# A nanobody on the helical face of an Mrp family ATPase

The surface covered by this nanobody was formed by two helical stretches of the target and the loop at its N-terminus. It mixed small hydrophobic side chains and a tryptophan with acidic and basic residues. The target was an Mrp family chromosome partitioning ATPase from Paraburkholderia, and the sequence used may represent only one domain.

Target sequence: MRNAPAASQQLAESLTSLDWASQQMYAHLSTIFLAIEKVSTTEPNLAASLARLGAYVTEAAVADLDAVGISLDRTMKEVH

Starting nanobody (VHH, 112 residues): EVQLVESGGGLVQAGGSLRLSCVASGITFRNRVMAWYRQPPGNERDWVATIFSLGTRYADSVKGRFTVSRDNAKNTLYLQMNSLEPEDTATYYCWDIRRDIWGQGTLVTVSS

Predicted structure:
């Protein structure tokens, strides 16, 4: 027998996941930008590589937030 | 069509370890946000862990004992379970959160 999680449990988990994913995006990007600032004049090739990593982290973070956001919207409809 | 199939469940003594697998079949395994849930006998399905692109969250009850990983080349999600306790006894399910697709589950029994 297959039982879905209770809607209230799913809602709480989705909200926590959204907050967590947002904080991870902020932390990674903040660290990357500080690193770029520190090396931009002395190691420009490293700064360029860090910028590429920042683009990747942004794309990954958006994908994470999209998945959680869709799940949250779906769960909100079920709570009614 | 995307399907999820869990395997690796079985009987293990307390303190032991198991590794569960969740294999995605279909053209695309997005490999974005996946979760593990478990359903103890006679109870509701409880959250175990969620893997994101930027990291992994764990339920407090499994933190430090369970580890989620994935192998993108094999479209496989793993749950490594160490220091198993009798209260870990449950059917374990993987979940593709965005697509709302669940596997059929694999039973884990931890004996005292």
């Amino acid at each position: 027998m297959r039982n879905a999680p209770a809607a209230s449990q799913q809602l709480a988990e989705s909200l926590t996941s959204l907050d967590w994913a947002s904080q991870q995006m902020y932390a990674h990007l903040s660290t990357i930008f500080l690193a770029i600032e520190k090396v931009s004049t002395t190691e420009p090739n490293l700064a360029a590589s860090l910028a590429r990593l920042g683009a990747y982290v942004t794309e990954a973070a958006v994908a994470d937030l999209d998945a959680v956001g869709i799940s949250l919207d779906r769960t909100m409809k079920e709570v009614h | 069509e995307v399907q999820l199939v869990e395997s690796g469940g079985g009987l293990v003594q307390a303190g032991g370890s198991l590794r569960l697998s969740c294999v995605a079949s279909g053209i695309t395994f997005r490999n974005r946000v996946m979760a593990w849930y478990r359903q103890p006998p006679g109870n509701e399905r409880d959250w175990v862990a969620t893997i994101f692109s930027l990291g992994t969250r764990y339920a407090d009850s499994v933190k430090g004992r369970f580890t989620v990983s994935r192998d993108n080349a094999k479209n496989t999600l793993y749950l490594q379970m160490n220091s198993l306790e009798p209260e870990d006894t449950a059917t374990y399910y993987c979940w593709d959160i965005r697509r709302d697709i669940w596997g059929q589950g694999t039973l884990v029994t931890v004996s005292s």

Numbering runs sequentially along each chain and follows no antibody scheme. All structures and binding outcomes here were computed, and none was measured.

In the starting model, the binder's CDR2 lay across both helical stretches, near target W20 and D64, with CDR1 alongside. CDR3 reached the target segment from D66 to R74, while framework residues met the N-terminal loop. Each trial made one or two swaps in the running best, which at first was the starting nanobody.

## The loops that face the helices

The first trial combined F52K and G55L in CDR2. For the binder in complex with the target, the pair was predicted to reduce affinity greatly. Binder F52 had rested against target S17, W20, D64 and V68, bridging the two stretches, while G55 had only grazed W20. The variant could not be placed reliably on the target, so its contacts were unknown. Lysine may have been a poor substitute for an aromatic ring in a partly hydrophobic site, or leucine may have crowded a turn suited to glycine. Neither swap was kept.

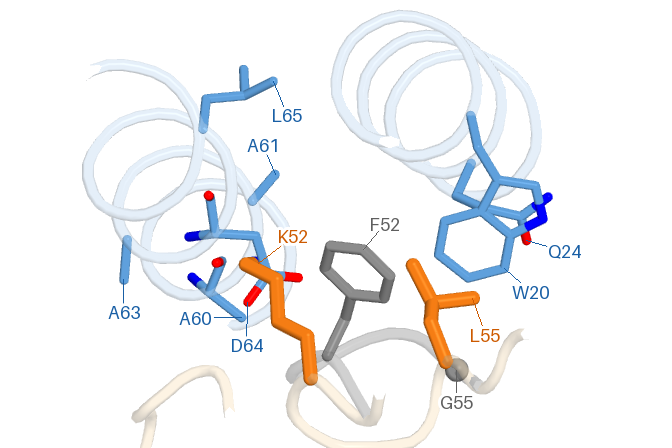
F52K and G55L overlaid on the earlier design's pose near target W20, Q24 and D64, with old side chains in gray, new ones in orange and target residues in blue. Throughout, dashed lines are the polar contacts of just the one model drawn; only those that persist from model to model count as bonds in the text.

The second trial made R98G in CDR3. The predicted binding outcome, with the running best as the point of comparison, was a loss. Binder R98 had formed a salt bridge with target D66 and laid its long side chain against A67 and I70. Glycine retained only the backbone hydrogen bond to target R74. The missing charge and packing probably accounted for the loss, though glycine may also have made the loop more flexible. Arginine stayed.

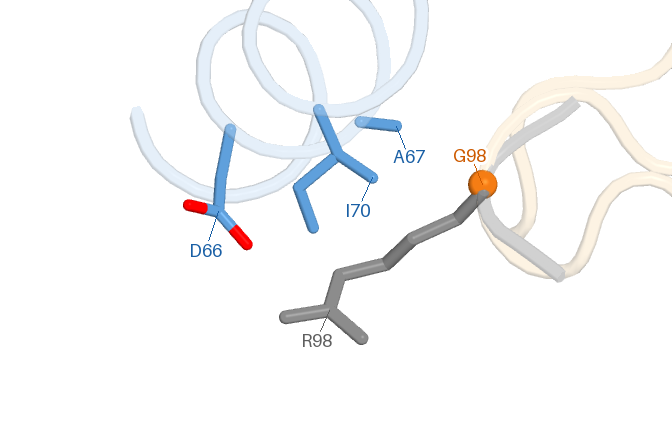
R98G beside target D66, A67 and I70.

The third trial paired F29L in CDR1 with I97V in CDR3. With both present, the binder's hold on the target was expected to tighten. Binder position 29 had no consistent target contact with either side chain, and position 97 made the same backbone hydrogen bond to target R74 before and after. The only new feature was that binder D100 lay near target E78, a pairing of like charges that would hardly help. The contacts therefore did not explain the gain, and neither swap could be credited alone. Both entered the running best.

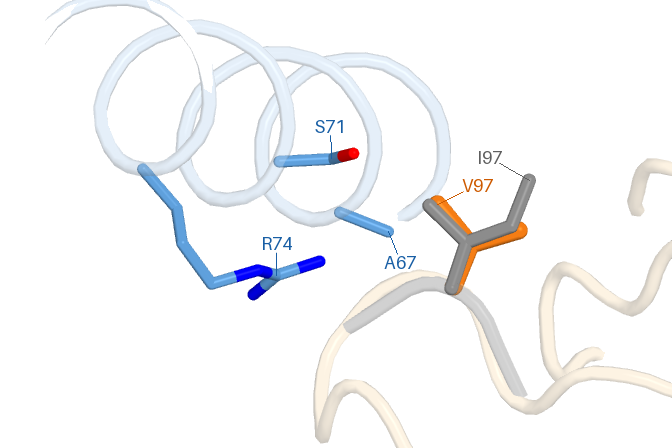
I97V near target A67, S71 and R74.

## The CDR1 edge and the CDR3 tip

The fourth trial made N31S in CDR1. Computationally, this binder bound comparably to the running best. Binder N31 had brushed target Y56 and D64, and the shorter serine brushed only D64. Such marginal contacts seemed to contribute little, and the swap was not adopted.

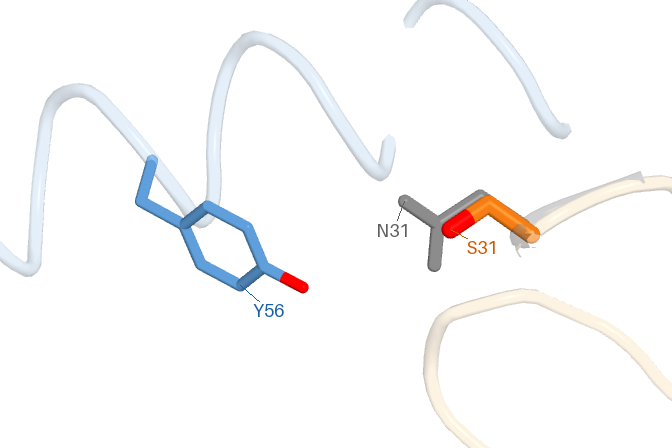
N31S near target Y56.

The fifth trial made R99L in CDR3. Carrying it, the binder was predicted to be about as strong as the running best. Arginine and leucine at binder position 99 each made only glancing contact with target R74. Exchanging a charged side chain for a hydrophobic one evidently mattered little so far from close packing. R99 was retained.

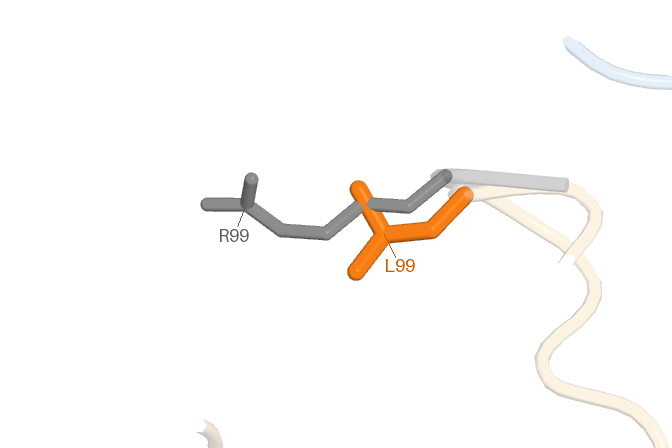
R99L, with no target residue close enough to be drawn.

The sixth trial made D100W, one residue further along. In the modelled complex, this was a strongly affinity-reducing change. Binder D100 had packed against target R74 and formed a salt bridge with it, despite the nearby negative charge of target E78. No dependable pose emerged for the tryptophan variant. The swap removed the charge that complemented R74 and added a bulky ring, and either could have disturbed the site. Aspartate stayed.

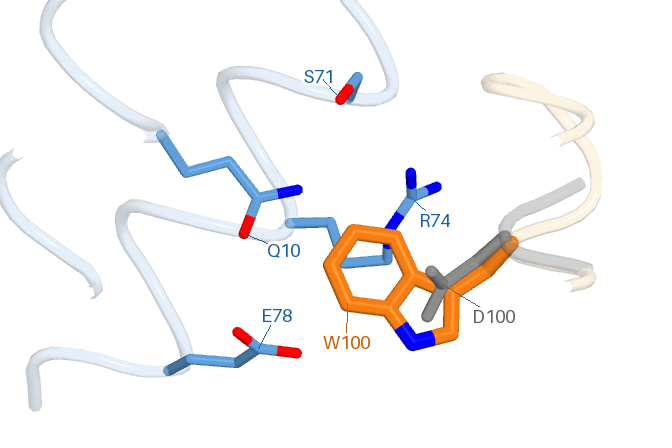
D100W overlaid on the earlier design's pose among target Q10, S71, R74 and E78.

## Around target D64 and its neighbors

The seventh trial made S53N in CDR2. Against the running best, the computed binding outcome was a gain. Binder S53 had packed against target A60 and hydrogen-bonded to D64 through both its backbone and its side chain. Asparagine preserved all of these interactions and also packed against D64. Its slightly longer side chain apparently filled the space better while still offering a hydrogen bond donor to the carboxylate. N53 joined L29 and V97 in the running best.

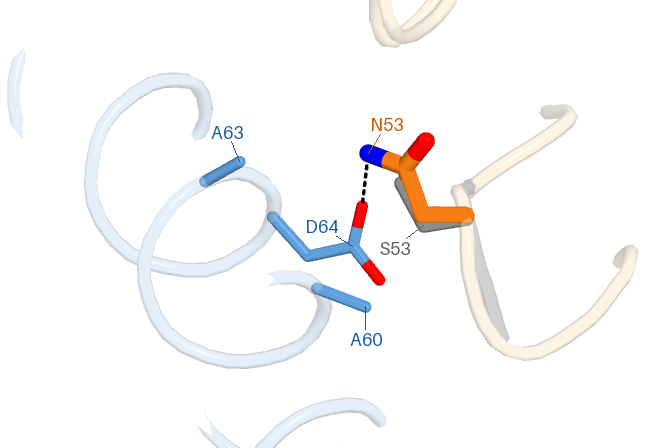
S53N beside target A60, A63 and D64.

The eighth trial combined V33N in CDR1 with T50N in CDR2. With these swaps, the binder's hold was predicted to loosen sharply. Binder V33 had packed against target D64 and A67. Asparagine kept the A67 contact but exchanged the D64 packing for a hydrogen bond. At binder position 50, a faint contact with target E13 became faint contacts with E13 and S17. In the framework, binder R45 gained packing against target N3, and Y93 lost a contact it had by then formed with target R2.

The new hydrogen bond may not have repaid the cost of burying a polar amide where valine had fitted, although T50N could also have been responsible. Both swaps were discarded.

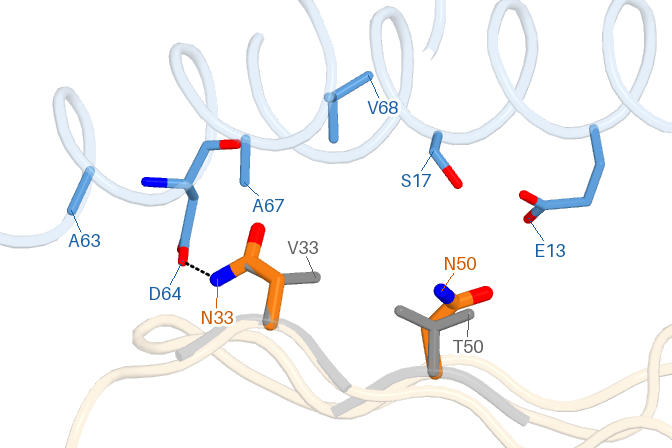
V33N and T50N with target E13, S17, D64 and A67.

The ninth trial made T50L alone. In the calculation, this binder bound unfavorably compared with the running best. Threonine's slight contact with target E13 gave way to an equally slight one with S17, and binder Y93 again left target R2. These small changes did not readily explain the decline. Both replacements tried at position 50 were larger than threonine and lacked its β-branch, so the position may have helped shape the binder's own surface. T50 remained.

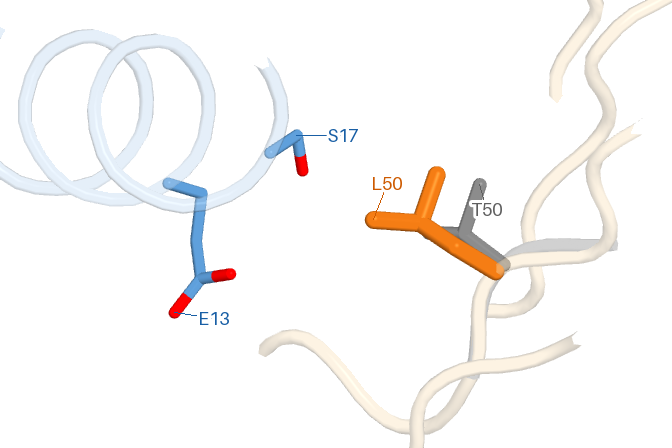
T50L near target E13 and S17.

The tenth trial made R32K in CDR1. The resulting binder was expected to be no different in strength from the running best. Neither side chain contacted the target consistently. Elsewhere, binder Y37 and R45 lost their packing against target P5, and R45 lost its hydrogen bond to the backbone of target N3. That these could vanish without a clear penalty suggested that the N-terminal loop contributed little. The swap was not carried forward.

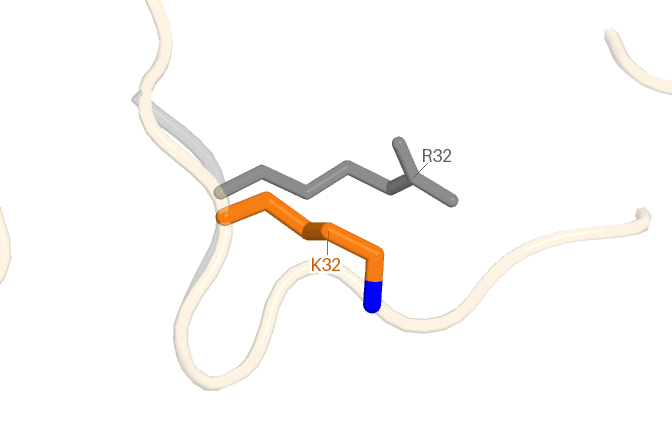
R32K, with no target residue within drawing range.

The eleventh trial joined V33R in CDR1 with D100E in CDR3. Together they were predicted to reduce affinity severely. Binder V33 had fitted against target D64 and A67, and D100 had paired with target R74, but the variant yielded no trustworthy arrangement of the complex. Arginine may have been too large for the valine site. Glutamate preserved the negative charge, yet its extra length could have misaligned the salt bridge or brought it nearer target E78. The two effects could not be separated, and neither swap was kept.

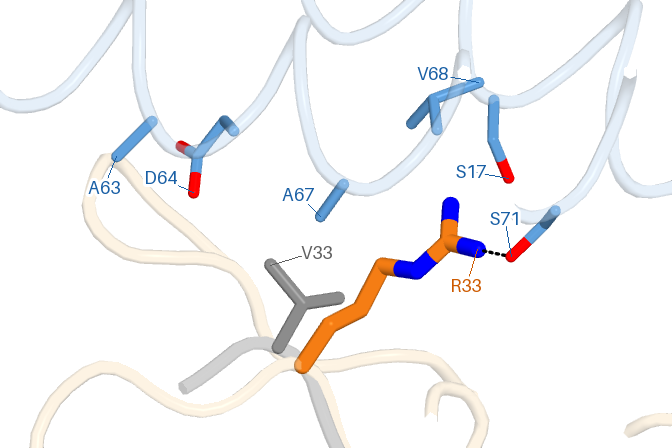
V33R among target S17, D64, A67 and V68.

The twelfth trial made N31G in CDR1. Relative to the running best, the predicted outcome was a wash. Binder N31 had no persistent target contact in this design, and glycine just skimmed target A63. Binder Y93 lost its contact with target R2 here too, which made that contact a weak explanation for declines in other trials. As with serine earlier, position 31 appeared tolerant of a smaller residue. N31 stayed.

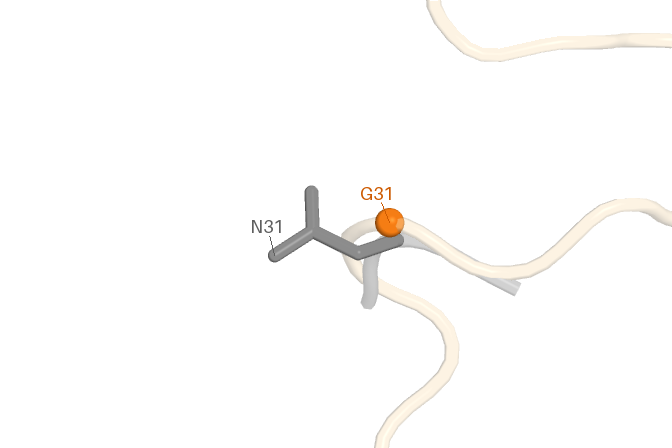
N31G, with no target residue near enough to be shown.

## The CDR2 turn and the flanking salt bridges

The thirteenth trial combined L54R and R57K in CDR2. With both in place, the modelled hold on the target loosened greatly. Binder L54 had nestled among target Q24, H28, V57, A60 and A61. Arginine kept only the H28 and A60 packing, along with the backbone hydrogen bond to target D64.

At binder position 57, lysine reproduced arginine's salt bridge to target E13, its hydrogen bond to S17 and its packing against T16 and W20. It also added a hydrogen bond to T16 and packing against S17. Binder Y93 lost target R2. The contacts pointed to the charged residue in the leucine pocket as the likelier cause, though neither swap was tested alone. Both were dropped.

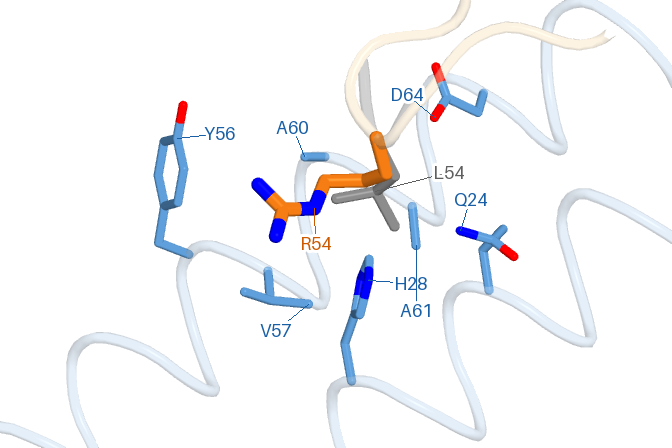
L54R among target Q24, H28, V57, A60, A61 and D64.

The fourteenth trial made R98K in CDR3. Computationally, this variant bound about as well as the running best. Lysine maintained the salt bridge to target D66, the packing against A67 and I70, and the backbone hydrogen bond to R74. Binder W102 also gained a contact with target R2. Taken with the glycine result, this suggested that position 98 needed a long, positive side chain, and that either basic residue would serve. With no clear gain, R98 remained.

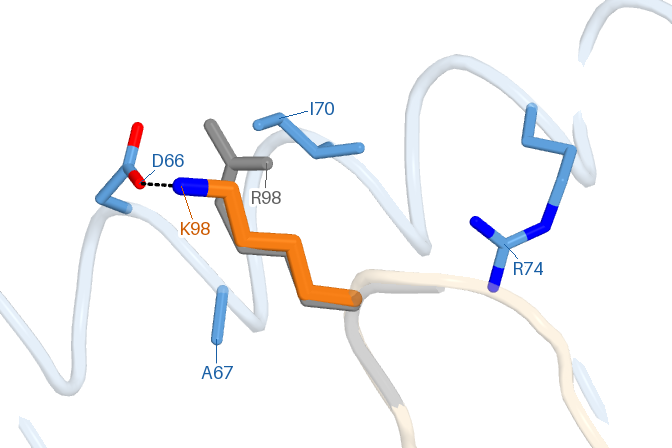
R98K beside target D66, A67, I70 and R74.

The fifteenth trial made R57S in CDR2. Carrying it, the binder was predicted to be weaker than the running best. Serine still touched target W20 but lost the salt bridge to E13, the hydrogen bond to S17 and the packing against T16. Binder F52 also lost contact with target V68, while R45 gained packing against target N3. Serine presumably lacked both the reach and the charge to span this polar patch, and arginine was retained.

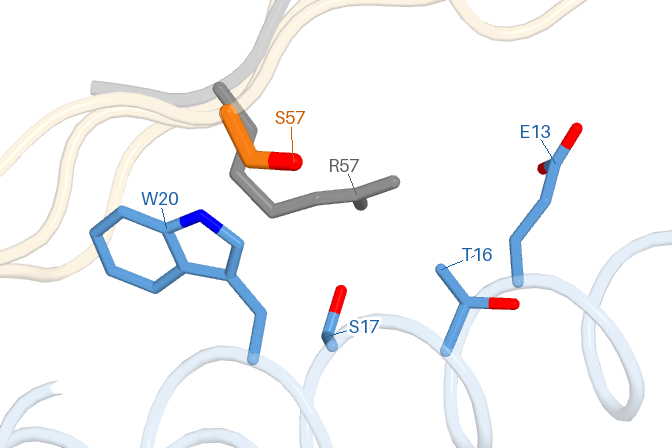
R57S near target E13, T16, S17 and W20.

The sixteenth trial paired L54V with G55K in CDR2. For the complex, the computed result was a large reduction in affinity. Binder L54 had filled its pocket and G55 had lain lightly against target W20, but the variant's position on the target could not be established. Valine may have been too short for the pocket, or lysine too bulky for the turn. Both replacements of G55 had now accompanied large losses, though each came with another swap. This pair was discarded.

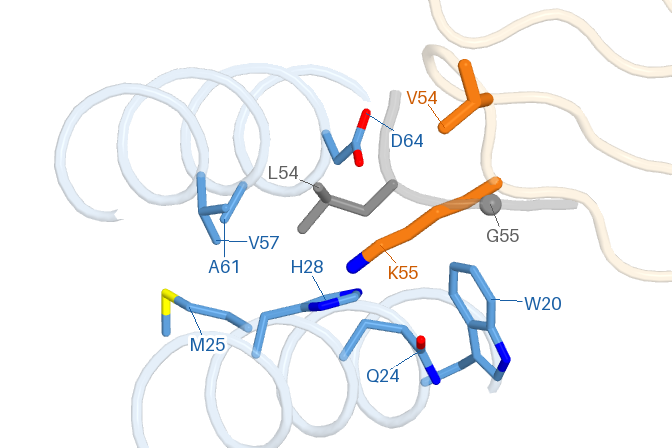
L54V and G55K overlaid on the earlier design's pose near target W20, Q24, H28, V57 and D64.

The seventeenth trial combined N53I in CDR2 with V97I, which restored the original CDR3 residue. Measured against the running best only by prediction, the binding outcome was a loss. Binder I53 kept the packing against target A60 and D64 and the backbone hydrogen bond to D64, but it could not make the side-chain hydrogen bond. Position 97 kept its backbone bond to target R74.

Elsewhere, binder W47 gained a hydrogen bond to target E13 and R57 gained packing against S17, while binder L54, Y93 and R98 lost contact with target Q24, R2 and A67, respectively. The missing donor at position 53 was a plausible cause, but reversing I97V might also have mattered. N53 and V97 stayed.

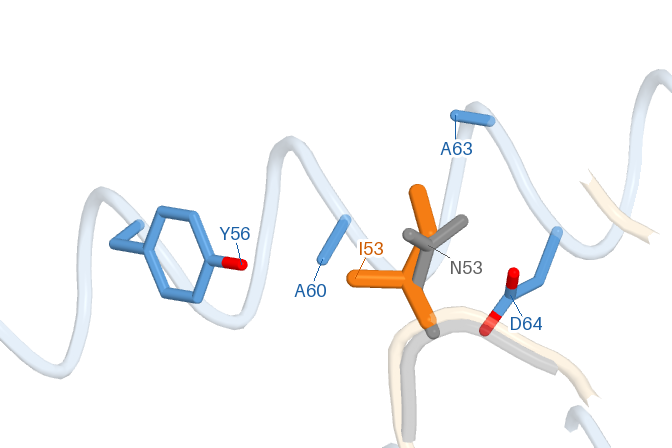
N53I beside target Y56, A60, A63 and D64.

The eighteenth trial made L54H alone. With histidine present, the binder's hold was expected to loosen markedly. The ring still packed against target H28, V57, A60 and A61 but lost Q24, and a side-chain hydrogen bond to target D64 replaced the backbone one. A flat, polar ring probably fitted this largely aliphatic pocket less well than leucine and may have displaced the turn. This single swap gave the clearest evidence that position 54 was sensitive, and leucine was kept.

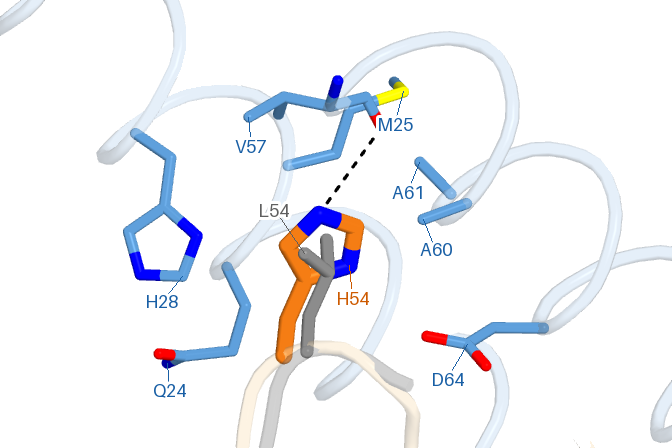
L54H among target Q24, H28, V57, A60, A61 and D64.

## What this surface asked of a binder

The best design overall was the one from the seventh trial, carrying F29L, S53N and I97V. It was predicted to bind better than the starting nanobody, and its interface was modelled with confidence.

Final nanobody: EVQLVESGGGLVQAGGSLRLSCVASGITLRNRVMAWYRQPPGNERDWVATIFNLGTRYADSVKGRFTVSRDNAKNTLYLQMNSLEPEDTATYYCWDVRRDIWGQGTLVTVSS

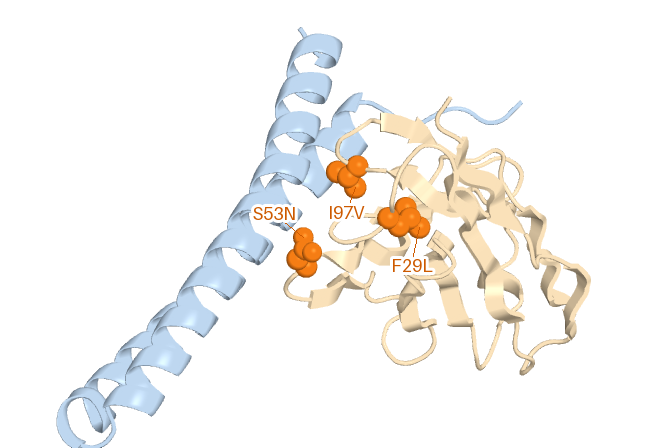
The whole final complex, with the target in pale blue, the binder in pale orange and the side chains that differ from the start as orange spheres.

The predictions favored an interface centered on CDR2. Binder position 54 was best served by leucine, in the pocket formed by target Q24, H28, V57, A60 and A61. Position 53 favored a small hydrogen bond donor for target D64, with asparagine ahead of serine. Aromatic F52, compact hydrophobic V33 and G55 were worth preserving, although the evidence for each came only from paired swaps. T50 was also better left in place, despite its slight contact.

Around this center, the predictions favored complementary charges: a long basic side chain at binder position 57 for target E13, arginine or lysine at 98 for target D66, and aspartate at 100 for target R74. L29 and V97 were favored as a pair, for reasons the contacts did not reveal. Binder positions 31, 32 and 99 tolerated the swaps tried, and contacts with the target's N-terminal loop seemed dispensable. The changes to avoid were polar or charged groups in the leucine pocket, short residues in place of the basic side chains at 57 and 98, and added bulk at positions 33, 55 and 100.